# Mutating a nanobody against a bacterial plasmid stabilization protein

The nanobody studied here covers a largely helical surface of its target, a bacterial plasmid stabilization protein, where acidic side chains lie beside hydrophobic ones. All structures and binding outcomes are computed predictions, with no affinity measurements behind them.

Target sequence: MSRPCRFAPPAENDLEDIALFIAADSPRRALSFVAELRAHCARIVDQPEAYPLREEYGAGIRITVHGRYLIFHAIRDDALVIERILHGARHLDWVRL

Starting nanobody, numbered sequentially along the chain: EVQLVESGGGLVQAGGSLRLSCAASGFTFSDYPMGWYRQAPGKQRVVVASISRRGDAFFSNSVKGRFTISRDNAKNTVYLQMNSLKPEDTAVYYCAKILSLSEVTDPDLFDYWGQGTQVTVSS

A model of the two together, with the target as the first chain:
Amino acid sequence: MSRPCRFAPPAENDLEDIALFIAADSPRRALSFVAELRAHCARIVDQPEAYPLREEYGAGIRITVHGRYLIFHAIRDDALVIERILHGARHLDWVRL
Amino acid sequence: EVQLVESGGGLVQAGGSLRLSCAASGFTFSDYPMGWYRQAPGKQRVVVASISRRGDAFFSNSVKGRFTISRDNAKNTVYLQMNSLKPEDTAVYYCAKILSLSEVTDPDLFDYWGQGTQVTVSS
Repeated sequence: MSRPCRFAPPAENDLEDIALFIAADSPRRALSFVAELRAHCARIVDQPEAYPLREEYGAGIRITVHGRYLIFHAIRDDALVIERILHGARHLDWVRL
Repeated sequence: EVQLVESGGGLVQAGGSLRLSCAASGFTFSDYPMGWYRQAPGKQRVVVASISRRGDAFFSNSVKGRFTISRDNAKNTVYLQMNSLKPEDTAVYYCAKILSLSEVTDPDLFDYWGQGTQVTVSS
């Protein structure tokens, strides 16, 4: 029985921004990116502990790579929560989850 | 009912500037991304710029560095500042309330289009 997966509000905002950025010149790629990302999150749900802890970003935080992006996620209240989606070339020390 | 009213278009020489405005009503403006689209004669309507709910701006490559987009949530208005205008920018410009990515990628899916505002750039 799979646990639920949800996007935290900051991750919803991240996804919106990334999709608008891609769509400005590659509208079809924006659609496929969102679909690919959602499918990737479904795979994370299957084995969430397979990803290394990165607790400098917050308790229980793990990171999964998706192309040039980093998916920050953790188990919260028995759900996989996608906390942030950030471009991997910009590792920002301010990230606290 | 949703209404989007574009204004600020006109005739301008190449290298000139125009500022477009879009007055929005009938929805909670701050809850939605907004976009500017344009349609040249005989062409499809295409995205020019968009702005997120938080004010982050995104641009097509053809206008990057020349156009800026902003929003004033207190006035329910989105703006497009167009600088260094070229004859290729000649089009009817429309604003849009963005509900989904499908609408951004296929403008024919938008439920609401205003009358637009004509921008004509002469050489």

At the start, binder R53 and R54 face target N13, E16 and D17, while binder F58 rests against target D17, L20 and F21. The CDR3 loop covers hydrophobic residues that include target A19, L31 and V34. Each step mutates the parent, the best design so far, and is compared with it.

## Step 1: S50G

Problem: Does S50G, in CDR2, affect how the nanobody binds?

Solution: It seems to: predicted binding weakens greatly, and the parent stays. Binder S50 only grazes target L20, yet with glycine the nanobody cannot be placed reliably. So light a contact does not explain the loss.

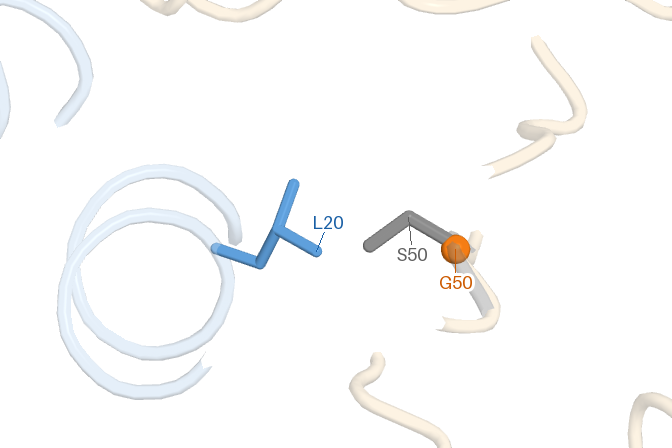
S50G laid onto the parent's pose near target L20, with the old side chain gray, the new residue orange and the target blue. Dashes in these pictures mark polar contacts in a single prediction; the discussion ignores those that don't recur across predictions.

## Step 2: F59Y

Problem: Is the F59Y variant worse at binding than the parent?

Solution: No, it is predicted to be about equivalent, and F59 stays. Either ring at this CDR2 position just brushes target A24 and D25, and the added hydroxyl finds no steady partner.

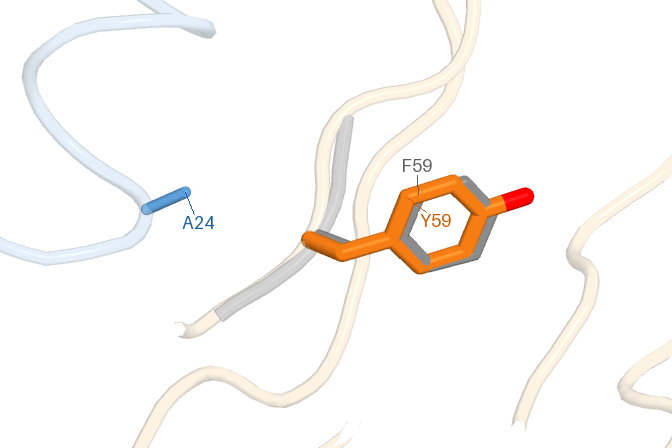
F59Y with target A24.

## Step 3: S100R

Problem: Does S100R, in CDR3, weaken or strengthen association with the target?

Solution: It strengthens the predicted association and is carried forward. Serine has no steady contact, whereas the long, positive arginine forms a salt bridge with target E16, a likely source of the gain. Elsewhere, binder P33 and I98 gain contact with target L20, while binder V104 leaves target A23.

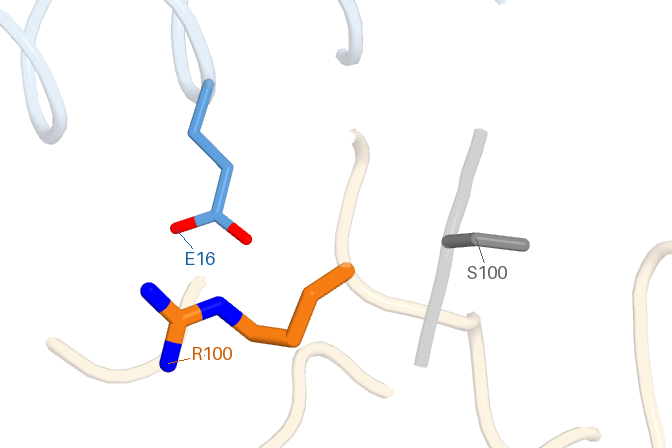
S100R with target E16.

## Step 4: E103V

Problem: Does E103V, in CDR3, make a difference to binding?

Solution: It seems to: computed binding improves, making S100R/E103V the parent. Glutamate has no steady partner, and valine only skims target R38. Binder V47 gains contact with target P27, and binder R53 adds a backbone hydrogen bond with target E16. The benefit may be indirect, perhaps through loop shape.

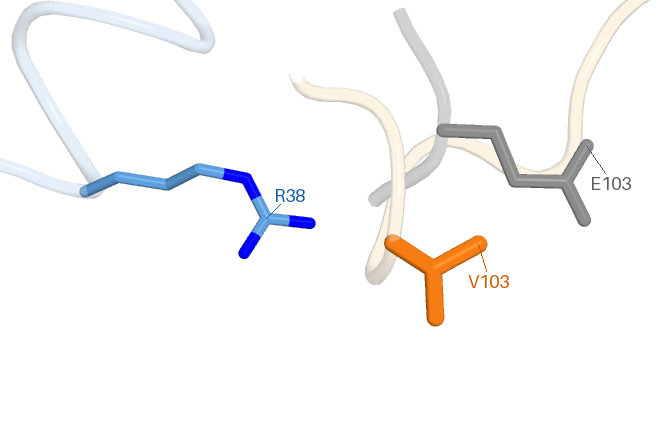
E103V near target R38, with the old binder laid onto the new pose.

## Step 5: F58E

Problem: Is the F58E variant a poorer binder than the parent?

Solution: Yes, it is predicted to be far poorer, and F58 stays. This CDR2 ring lies against target D17, L20 and F21; with glutamate, no dependable pose emerges. The mutation probably both removes hydrophobic packing and brings a repelling charge toward D17.

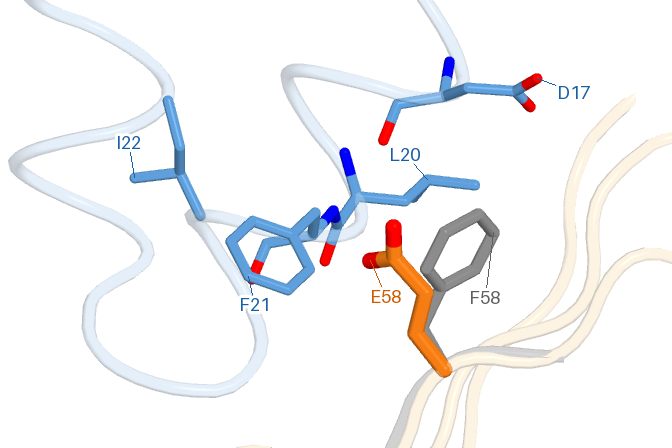
F58E laid onto the parent's pose, with target D17, L20, F21 and I22.

## Step 6: S50Y

Problem: Does S50Y loosen or tighten the association?

Solution: It loosens the modelled association greatly, so the parent stays. Serine's light touch on target L20 gives way to a tyrosine with no steady contact. The pose shifts, separating binder P33 from target E16 and binder V47 from target P27. This parent apparently does not accommodate the ring.

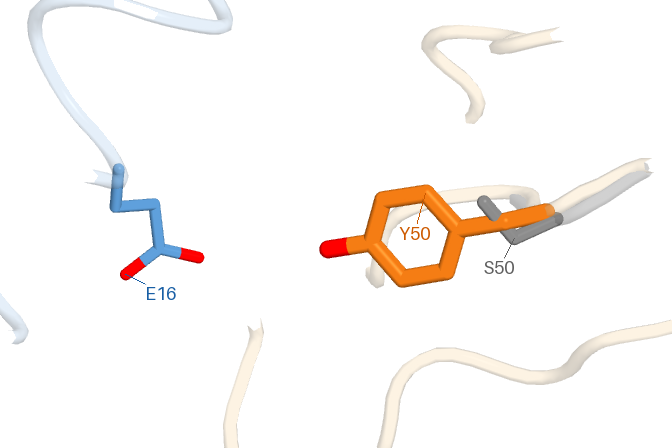
S50Y with target E16, the old binder laid onto the new pose.

## Step 7: R54S

Problem: Does R54S, in CDR2, affect binding?

Solution: It seems to: predicted binding weakens, and R54 stays. Arginine lies against target N13 and forms a salt bridge with target D17. Serine holds neither contact, presumably because it is short and uncharged. Binder S102 also loses its hydrogen bond to target E12.

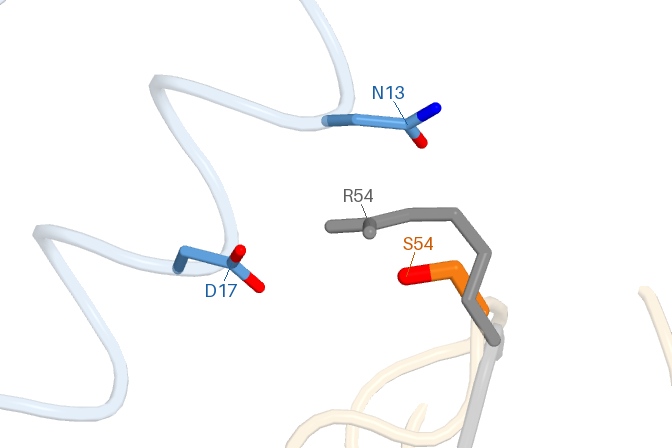
R54S with target N13 and D17.

## Step 8: S50T

Problem: Does the S50T variant bind less well than the parent?

Solution: Yes, it is predicted to, and it is set aside. Threonine's extra methyl group brings fuller contact with target L20, but binder S102 loses its hydrogen bonds with target E12 and R38. The local gain may be outweighed by this disturbance in CDR3.

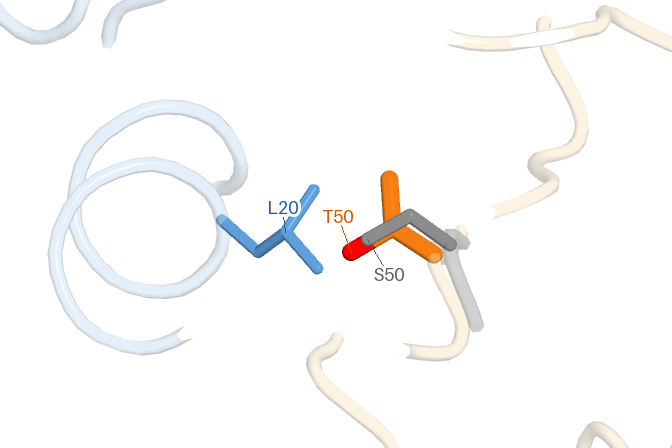
S50T with target L20.

## Step 9: L101Q

Problem: Does L101Q, in CDR3, weaken or strengthen the association?

Solution: It weakens the computed association, and L101 stays. Leucine nestles against target L15 and A19 and makes a backbone hydrogen bond with target R38. Glutamine keeps no steady contact, the pose moves, and binder R100 and S102 lose their bonds to target E12. A polar amide seems ill suited to this hydrophobic patch.

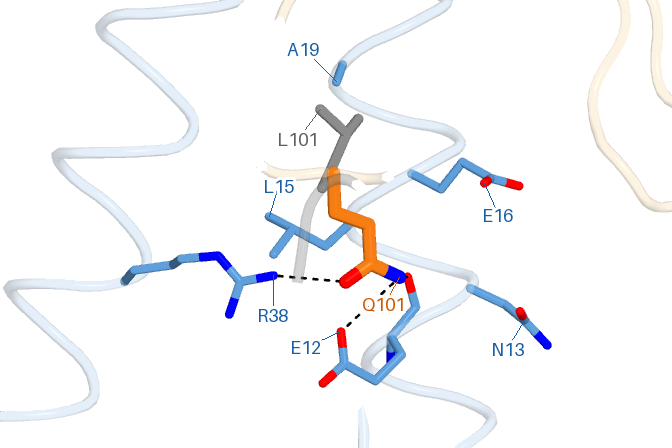
L101Q with target E12, N13, L15, E16, A19 and R38.

## Step 10: V103Q

Problem: Does V103Q change how the nanobody binds?

Solution: It seems to: predicted binding falls sharply, and V103 stays. Valine hardly meets target R38, yet the glutamine variant has no reliable pose. Since valine outperforms both glutamate and neutral glutamine, its advantage probably goes beyond removing a charge, though the contacts do not show how.

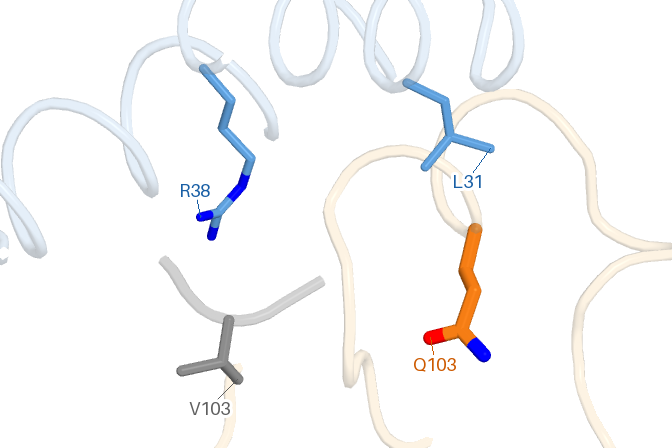
V103Q laid onto the parent's pose, with target L31 and R38.

## Step 11: P107G

Problem: Is the P107G variant worse at binding than the parent?

Solution: No, it is predicted to be better, and S100R/E103V/P107G becomes the parent. Both proline and glycine merely brush target L31, so contacts do not explain the gain. Removing proline's backbone constraint may let CDR3 settle more comfortably.

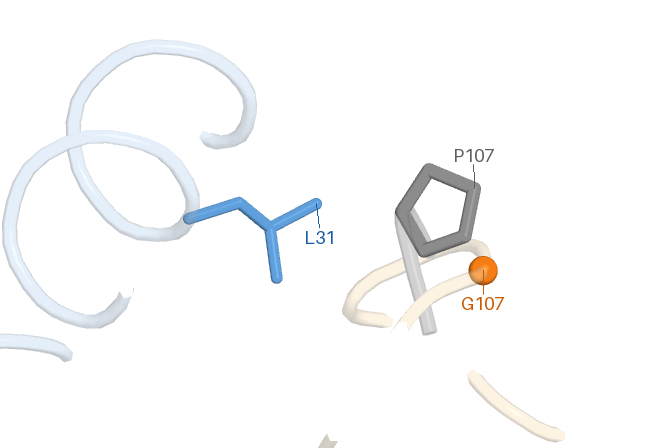
P107G with target L31.

## Step 12: S102R

Problem: Does S102R, in CDR3, weaken or strengthen binding?

Solution: It does neither appreciably in the prediction, so S102 stays. Serine touches target E12, hydrogen-bonds to it and makes a backbone hydrogen bond with target R38. Arginine still touches E12 but trades those bonds for a salt bridge to it, apparently an even exchange.

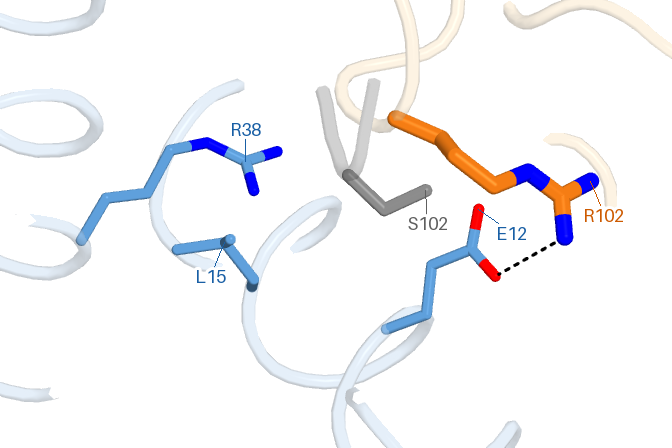
S102R with target E12, L15 and R38.

## Step 13: R54K

Problem: Does R54K have an effect on binding?

Solution: It doesn't appear to: predicted binding is about the same, and R54 stays. Lysine remains against target N13 but lacks arginine's hydrogen bond to it and the salt bridge with target D17. Given serine's result, length or positive charge may matter more than those particular bonds.

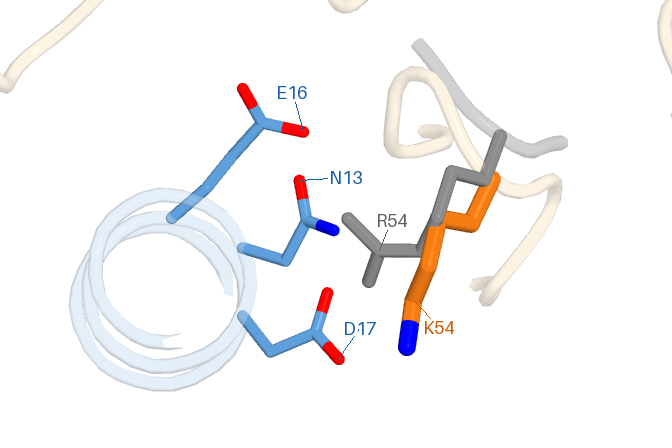
R54K with target N13, E16 and D17.

## Step 14: S50Y

Problem: Made in the current parent, is the S50Y variant worse at binding?

Solution: No, it is predicted to be better, and it becomes the parent. Where serine grazes target L20, tyrosine now spreads across target L20, A23 and A24. Binder V104 takes over contact with target V34 from binder L101. This step's parent differs from that of step 6 only by P107G, suggesting that a more flexible CDR3 helps the interface accept the ring.

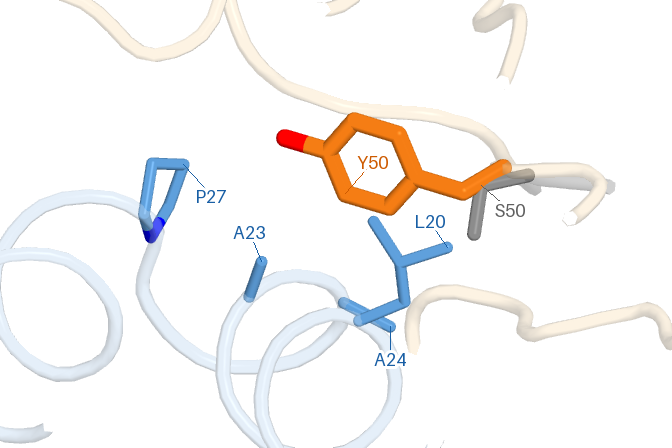
S50Y with target L20, A23, A24 and P27.

## Step 15: P33A

Problem: Does P33A, in CDR1, weaken or strengthen the association?

Solution: Neither: the modelled association is much the same, and P33 stays. Proline rests against target E16, while the smaller alanine only skims target E16 and L20. The proline contact seems to contribute little.

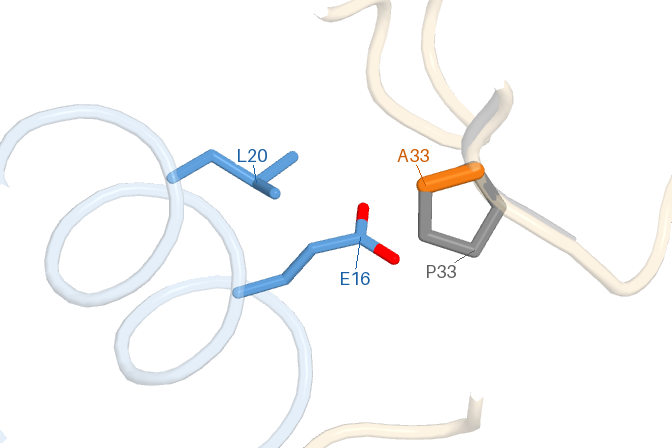
P33A with target E16 and L20.

## Step 16: I51T

Problem: Does I51T, in CDR2, affect binding?

Solution: It doesn't appear to: computed binding is about level, and I51 stays. Both side chains scarcely reach target L20, which may explain the tolerance. Binder R53 gains contact with target E12 without evident benefit.

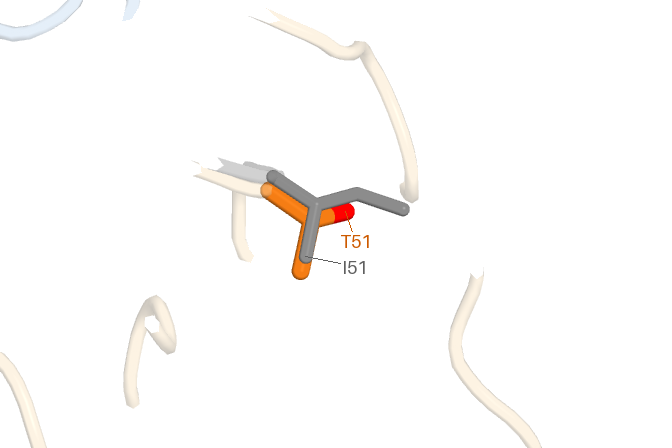
I51T, with no target residue close enough to be drawn.

## What this target wants from a binder

The best design is S50Y/S100R/E103V/P107G, from step 14, which is predicted to bind far better than the start.

Final sequence: EVQLVESGGGLVQAGGSLRLSCAASGFTFSDYPMGWYRQAPGKQRVVVAYISRRGDAFFSNSVKGRFTISRDNAKNTVYLQMNSLKPEDTAVYYCAKILRLSVVTDGDLFDYWGQGTQVTVSS

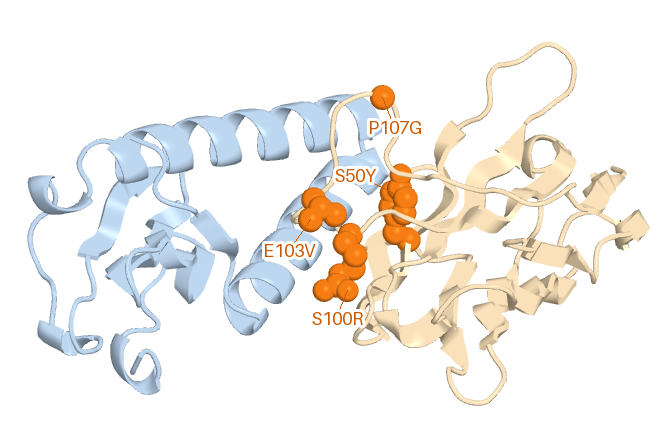
The final complex, with the target pale blue, the binder pale orange and side chains that differ from the start as orange spheres.

The predictions favor positive side chains facing the target's acidic residues: binder R100, R53 and R54 pair with target E12, E16 and D17, respectively. Lysine serves about equally at binder position 54, and either serine or arginine at 102 can engage target E12.

They also favor hydrophobic cover alongside these charges: binder F58 over target L20 and F21, binder L101 over target L15 and A19, and binder Y50 over target L20, A23 and A24. That tyrosine helps only in the design with glycine at 107. Valine is preferred at binder position 103 despite little direct contact, while positions 33, 51 and 59 tolerate the mutations tried.

In the binder, the predictions argue against an acid at 58, glutamine at 101 or 103, serine at 54, and glycine or threonine at 50, although those last two are tested only alongside P107. As tyrosine shows, what suits position 50 can depend on the CDR3 that accompanies it.